Designing a nanobody against a Sel1 repeat family protein

The target is a Sel1 repeat family protein, or possibly one domain of it: MARFEMHEAGFGTMGTMAQADMFVELGMMYATGRDCEVDQIAAHKWFNIAAIKGSARAAELRSEISASMSKTDLARALREAREWMTMH

The starting binder is a nanobody of 119 residues: DVQLVESGGGLVQAGGSLRLSCAASGFTFSDYLMYWGRQAPGKGREWVSGIGYRGIIIYYADSVKGRFTISRDNAKNTLYLQMNNLKPEDTALYYCARLEGSRTSNAYWGQGTQVTVSS

The predicted pose of the binder on its target:
Amino acid sequence: MARFEMHEAGFGTMGTMAQADMFVELGMMYATGRDCEVDQIAAHKWFNIAAIKGSARAAELRSEISASMSKTDLARALREAREWMTMH
Amino acid sequence: DVQLVESGGGLVQAGGSLRLSCAASGFTFSDYLMYWGRQAPGKGREWVSGIGYRGIIIYYADSVKGRFTISRDNAKNTLYLQMNNLKPEDTALYYCARLEGSRTSNAYWGQGTQVTVSS
Repeated sequence: MARFEMHEAGFGTMGTMAQADMFVELGMMYATGRDCEVDQIAAHKWFNIAAIKGSARAAELRSEISASMSKTDLARALREAREWMTMH
Repeated sequence: DVQLVESGGGLVQAGGSLRLSCAASGFTFSDYLMYWGRQAPGKGREWVSGIGYRGIIIYYADSVKGRFTISRDNAKNTLYLQMNNLKPEDTALYYCARLEGSRTSNAYWGQGTQVTVSS
């Protein structure tokens, strides 16, 4: 949670059409390790949230990152996305 | 056992090109996101590029966008990095990597291949 605070704090100031793009960018940051350690669980979470909010690109990215993840890690990513969505 | 062997490095003049290869064995290559990283003298490691198994996830560091192209050949278990318009600041040990798990504190990586760009 702490390592996401700066990015999450910025979400409330963005327009709705930019929000899905920001979630895709967060997912890509974690998938590639730009400015952070690579975290495929976090990447899947943010791609999934962006896809639910209507991003077709995010659905494709979600599908691709899923291929390299264990069933346990996928379940964790899905659970974390659900938890985030129920709070926001 | 996971093995990654980089090749194709060398000495090249600024503005030149090199193509790096990474031969993978010991795992199902086509299931994994693959990455190129580099480490310049006196600096920390940085990720340069990454590619998913279908090429939908593709990442380039800002410093290499438009100059480097990542690709893979899943039938040959080989990862590539085409490097064009090379600059002296691209001088580094280049290595390919596969993550050990979904959250990385560890990756499998090779010995690397040296790229030296002279001005």

The site spans target helices and a loop containing Gly33 to Asp39. The binder's CDR2 loop gathers around target Glu64, CDR1 reaches target Ala31 and Thr32, and CDR3 runs along target Val38 to Ile41. Residues are numbered sequentially along each chain, not by an antibody scheme. All structures and changes in binding described here are predictions, not measurements.

What does S102W do in CDR3? Predicted binding is reduced. Binder Ser102 makes a backbone hydrogen bond with target Gln40, rests against Ile41 and hydrogen-bonds to Asp73. With tryptophan the complex cannot be modelled reliably, so a poor fit of the large double ring is only an inference.

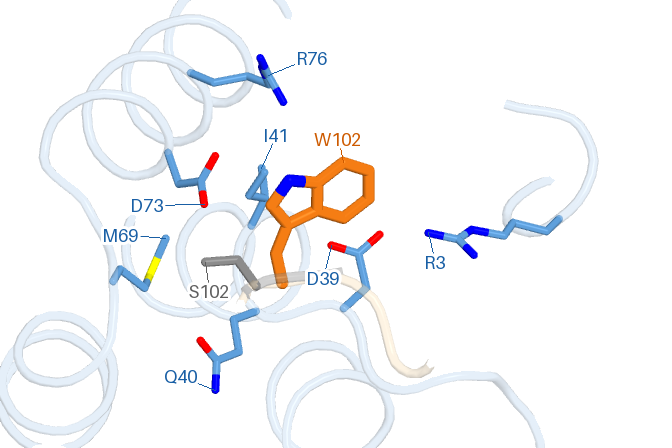
S102W is laid onto the earlier pose near target Gln40, Ile41 and Asp73, with the old side chain gray, the new one orange and target residues blue. Here and below, any dashes link polar atoms that lie close in one sampled model; the description keeps to bonds found in a majority of the models.

How does L33P/I56R/G101N, with one swap in each CDR, fare? It is inferior by the score. Binder Ile56 lies against target Glu60, Leu61 and Glu64, while binder Leu33 and Gly101 only graze the site. The new design has no dependable pose, and no single swap can be blamed.

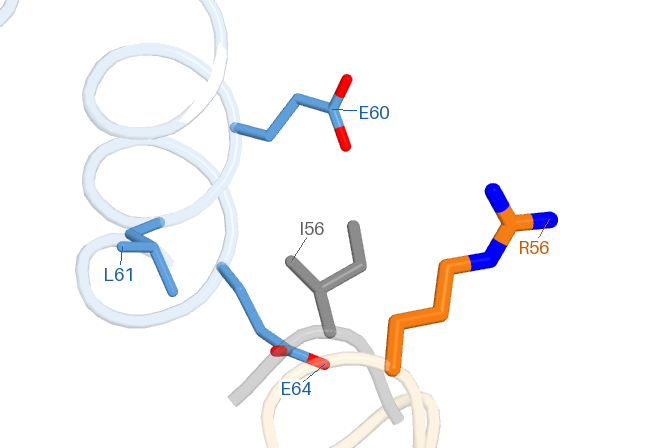
I56R is overlaid on the earlier pose beside target Glu60, Leu61 and Glu64.

What happens with S102P? Predicted binding is reduced, and the binder's placement becomes uncertain. Proline has neither a hydroxyl nor a backbone NH, so it may disrupt the hydrogen bonds that serine makes with target Asp73 and Gln40.

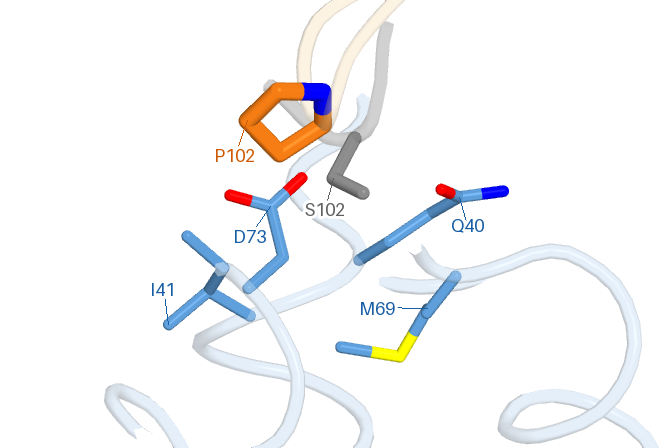
S102P is shown with target Gln40, Ile41 and Asp73.

Does G55S in CDR2 make a difference? Predicted binding is essentially unchanged, and glycine stays. Both residues hydrogen-bond to target Glu64 through their backbone, which may be why a small added side chain matters little.

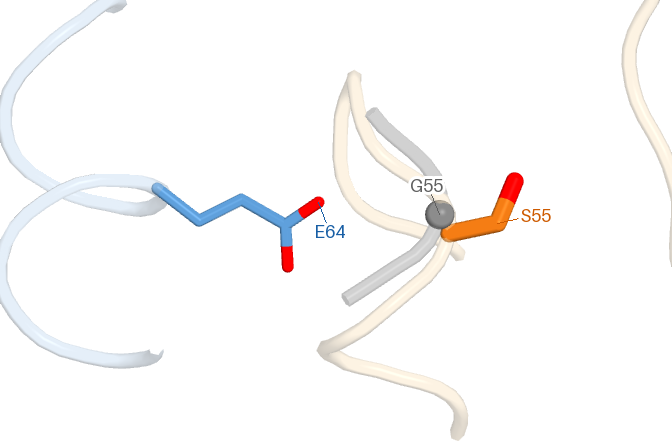
G55S is shown beside target Glu64.

What about T104Y in CDR3? The design is about level by the score, and the swap is not kept. Binder Thr104 pairs its backbone with that of target Val38, whereas tyrosine only brushes Glu37 and Val38. The contacts do not explain why losing that bond costs so little.

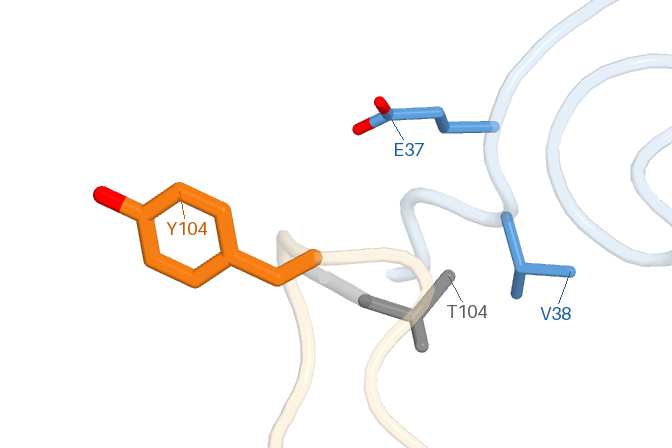
T104Y is shown with target Glu37 and Val38.

Where does L33F/R54L/T104S lead? Predicted binding is reduced. Leucine cannot reproduce the side-chain hydrogen bond from binder Arg54 in CDR2 to target Ser63, and phenylalanine adds bulk to CDR1. With three swaps and no trustworthy model of the complex, the cause remains open.

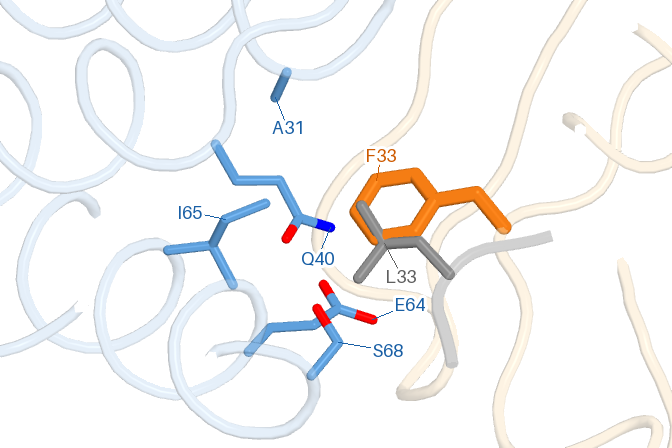
L33F is shown among target Ala31, Gln40, Glu64, Ile65 and Ser68.

How does CDR2 respond to I57W? The design is inferior by the score. Binder Ile57 sits in a largely hydrophobic patch, against target Met28, Leu61, Glu64 and Ile65. No reliable pose emerges with tryptophan, which is plausibly too large for that space.

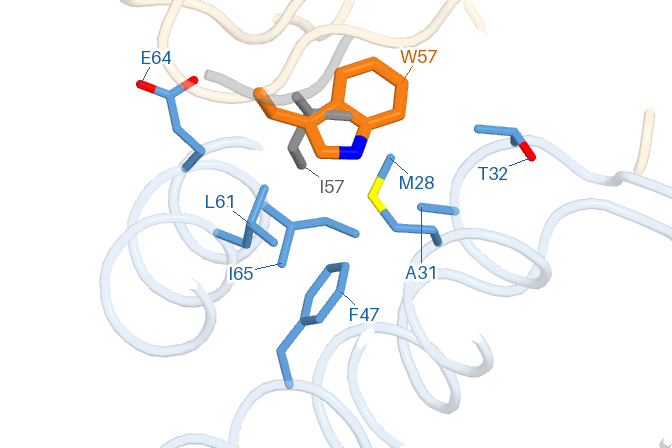
I57W is shown with target Met28, Phe47, Leu61, Glu64 and Ile65.

What follows from R103I in CDR3? Predicted binding is reduced. Binder Arg103 forms salt bridges with target Asp39 and Glu80, although it also lies near the like-charged Arg76. The isoleucine design cannot be placed with confidence, and a short, nonpolar side chain may suit these charged surroundings poorly.

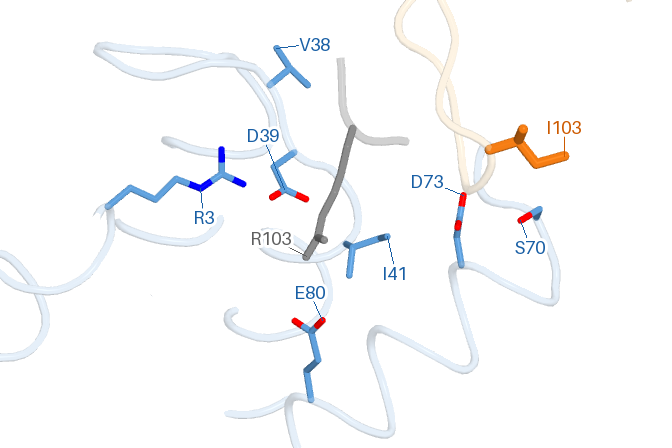
R103I is laid onto the earlier pose near target Asp39, Ile41 and Glu80.

What does L33W do on its own? It is inferior by the score, so the starting sequence remains the best design so far. Binder Leu33 lightly touches target Ala31, Gln40, Glu64, Ile65 and Ser68. Tryptophan yields no settled pose, suggesting that this gap cannot take a large, rigid ring.

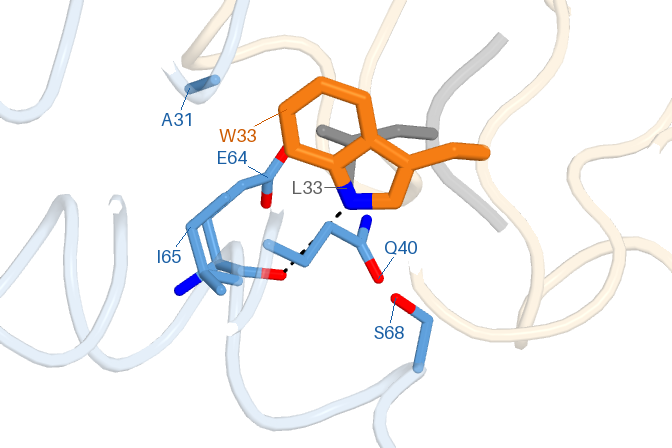
L33W is shown among target Ala31, Gln40, Glu64, Ile65 and Ser68.

How does Y53R in CDR2 compare? Predicted binding is improved, and the swap is carried forward. Like tyrosine, arginine lies against target Glu64 and Ala67 and bonds to Glu64 through its backbone. The changes are nearby: binder Asp31 and Tyr32 now meet target Ala67 and Ser68, and binder Arg54 gains a salt bridge with target Glu64, while binder Ile57 loses target Ile65. A positive charge may suit this acidic helix and help CDR1 settle.

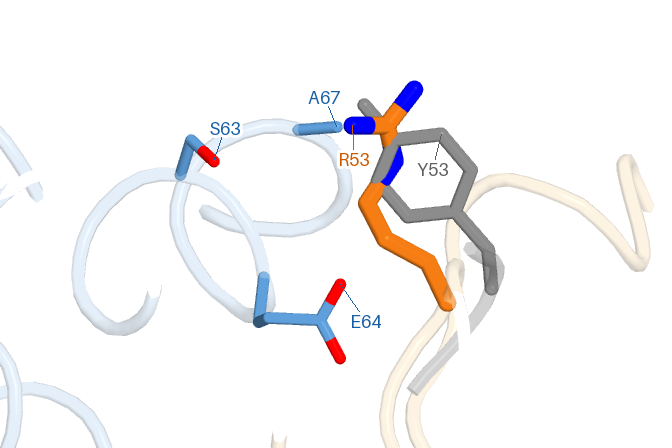
Y53R is shown with target Ser63, Glu64 and Ala67.

What does I57L do on this background? It is superior by the score and becomes the best design so far. Leucine keeps the contacts that isoleucine now has with target Met28, Phe47, Leu61 and Glu64. Binder Arg54 gains a salt bridge with target Glu60, while binder Leu33 eases away from target Ile65. Moving the side chain's branch point without adding bulk may let the loop sit more comfortably.

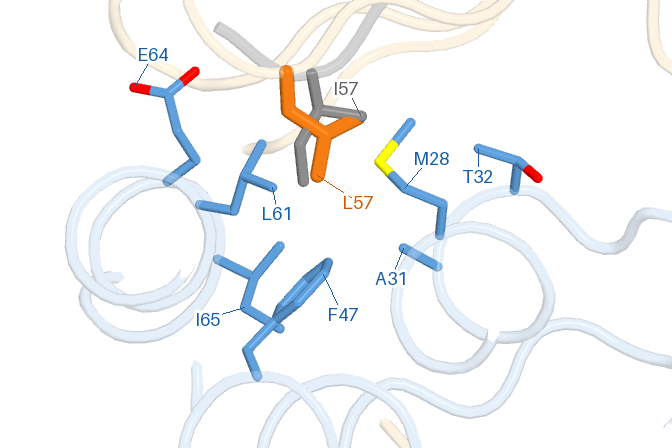
I57L is shown with target Met28, Phe47, Leu61 and Glu64.

What comes of D31F/L33I/S105G, spanning CDR1 and CDR3? Predicted binding is greatly reduced. Beforehand, binder Asp31 rests on target Ala67, binder Leu33 makes only glancing contacts, and binder Ser105 just reaches target Glu37. Afterwards the pose is too uncertain to read, and the three effects cannot be separated.

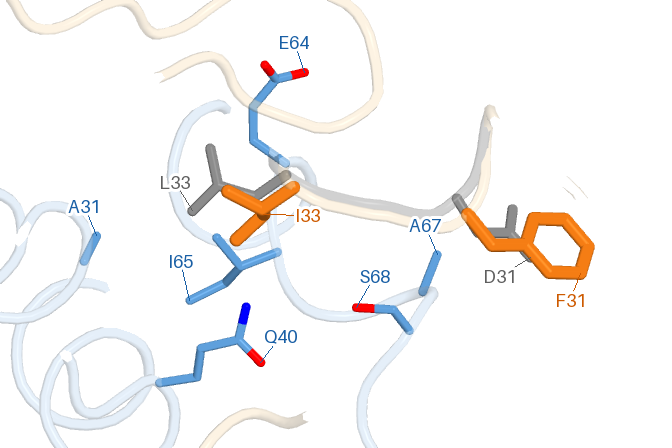
L33I and D31F are overlaid on the earlier pose near target Gln40, Ile65, Ala67 and Ser68.

How does R54S fare? It is inferior by the score. Binder Arg54 makes salt bridges with target Glu60 and Glu64 and a hydrogen bond to Ser63. Serine bonds only to Glu64, through both backbone and side chain, which apparently does not make up for the lost contacts in this design.

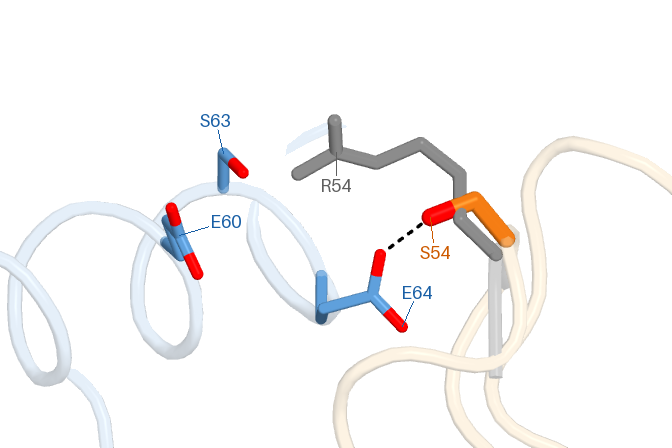
R54S is shown with target Glu60, Ser63 and Glu64.

What is the effect of L99Y in CDR3? Predicted binding is sharply reduced. Binder Leu99 nestles against target Val38 and Gln40, and the tyrosine design has no credible pose. A longer, rigid side chain with a polar tip probably fits badly here.

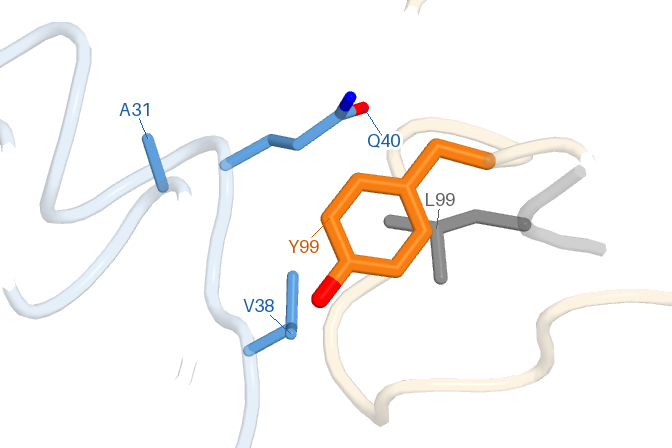
L99Y is laid onto the earlier pose beside target Ala31, Val38 and Gln40.

What happens when T104S is made alone? Predicted binding is improved, and serine is kept. By this stage binder Thr104 hardly touches target Val38. Serine rests against it, restores the backbone pairing and adds a side-chain hydrogen bond to its backbone, though binder Arg103 loses target Ile41 and Glu80. Dropping threonine's methyl group may allow a closer approach. A swap from an inferior combination can thus deserve its own test.

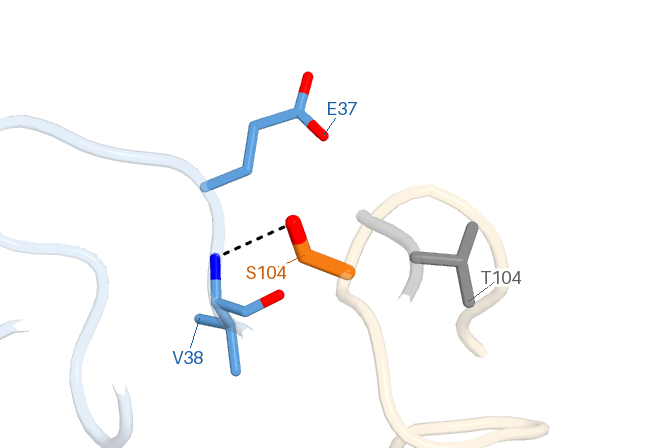
T104S is shown with target Glu37 and Val38.

How does R53F compare with the best design so far? It is far inferior by the score. Phenylalanine still lies against target Glu64 and Ala67, but the backbone hydrogen bond to Glu64 goes. Binder Asp31, Arg54 and Leu57 also lose target Ala67, Ser63 and Phe47, respectively. New packing elsewhere against target Ile65 and Gln40 evidently does not compensate.

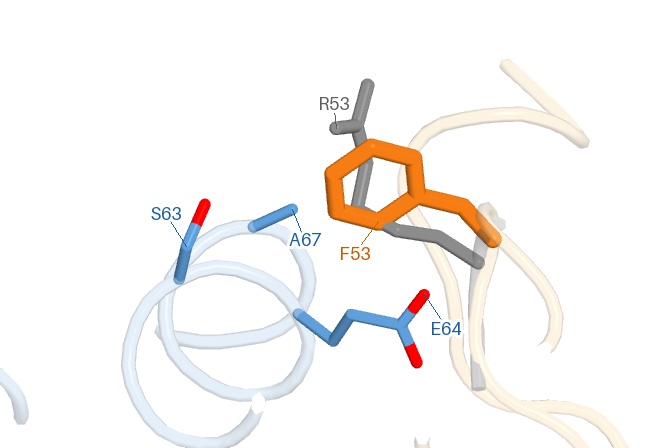
R53F is shown with target Ser63, Glu64 and Ala67.

What does L33M/R54G/S102Y bring? The design is superior by the score, and all three swaps are carried forward. Binder Met33 settles against target Ile65, which leucine only skims. Binder Tyr102 gives up serine's hydrogen bond to target Asp73, but lies across Asp39, Ile41 and Asp73 and keeps the backbone bond with Gln40. Binder Gly54 loses arginine's side-chain contacts while retaining the backbone bond to target Glu64.

In CDR3, Ser105 gains hydrogen bonds to target Glu37, and binder Arg103 shifts toward that residue, away from target Asp39 and Arg76. Added packing and less charge repulsion may outweigh the lost salt bridges, but no one swap can take the credit.

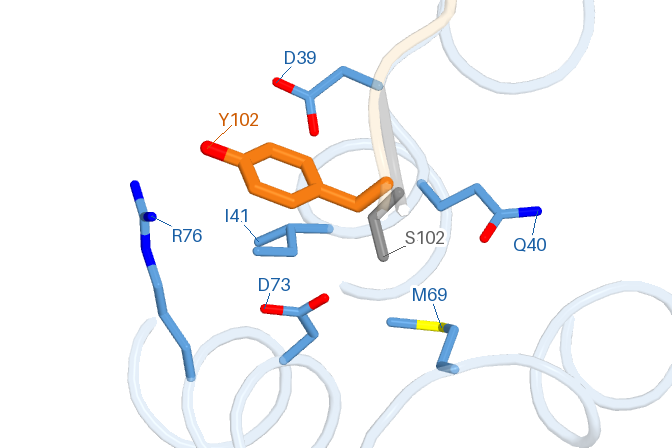
S102Y is shown with target Asp39, Gln40, Ile41 and Asp73.

What about R53Q? Predicted binding is greatly reduced. Glutamine keeps arginine's packing against target Glu64 and Ala67, but bonds to the Glu64 backbone through its side chain instead of its own backbone. Binder Asp31 and Tyr32 lose target Ala67 and Ser68, binder Leu57 trades target Glu64 for Ala31 and Ile65, and framework Trp47 gains target Val38. Arginine's length and charge may be what holds CDR1 against the helix.

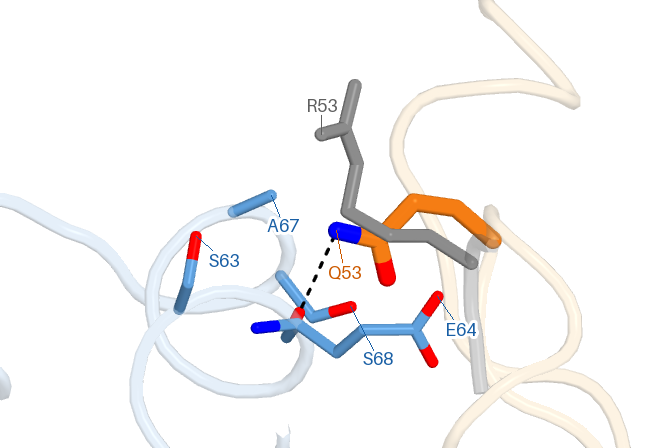
R53Q is shown with target Ser63, Glu64, Ala67 and Ser68.

The best design overall carries L33M/Y53R/R54G/I57L/S102Y/T104S. It is far superior to the start by the score, and its interface is predicted with confidence.

Its sequence is: DVQLVESGGGLVQAGGSLRLSCAASGFTFSDYMMYWGRQAPGKGREWVSGIGRGGILIYYADSVKGRFTISRDNAKNTLYLQMNNLKPEDTALYYCARLEGYRSSNAYWGQGTQVTVSS

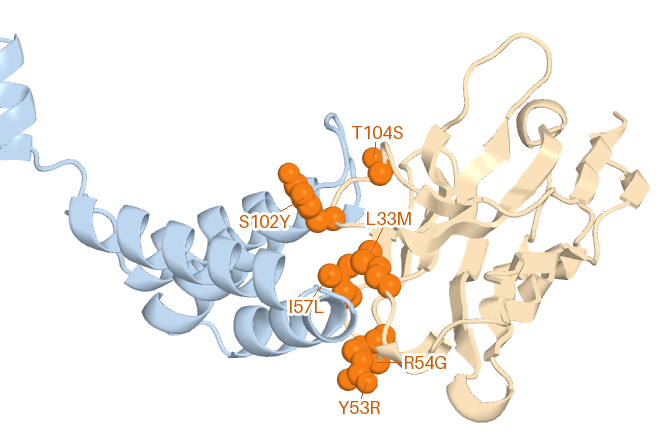
The whole final complex is shown with the target pale blue, the binder pale orange and the side chains that differ from the start as orange spheres.

Against this target, the predictions favor a CDR2 whose backbone, from position 53 to 57, hydrogen-bonds to target Glu64. They prefer arginine at binder position 53 to tyrosine, phenylalanine or glutamine, with CDR1 resting on target Ala67 and Ser68. At binder position 57 they favor a medium-sized aliphatic side chain, especially leucine, for the patch around target Met28, Phe47 and Leu61. Binder position 54 seems to depend on context: arginine beats serine, yet glycine is accepted alongside Met33 and Tyr102.

In CDR3, the predictions favor backbone pairing with target Val38 and Gln40, supported by binder Leu99, a small hydroxyl side chain at 104, and Ser105 bonding to target Glu37. Flexible methionine at binder position 33 and tyrosine at 102 are supported only in combination. The binder changes they disfavor include tryptophan at 33, 57 or 102, tyrosine at 99, proline at 102 and isoleucine in place of Arg103.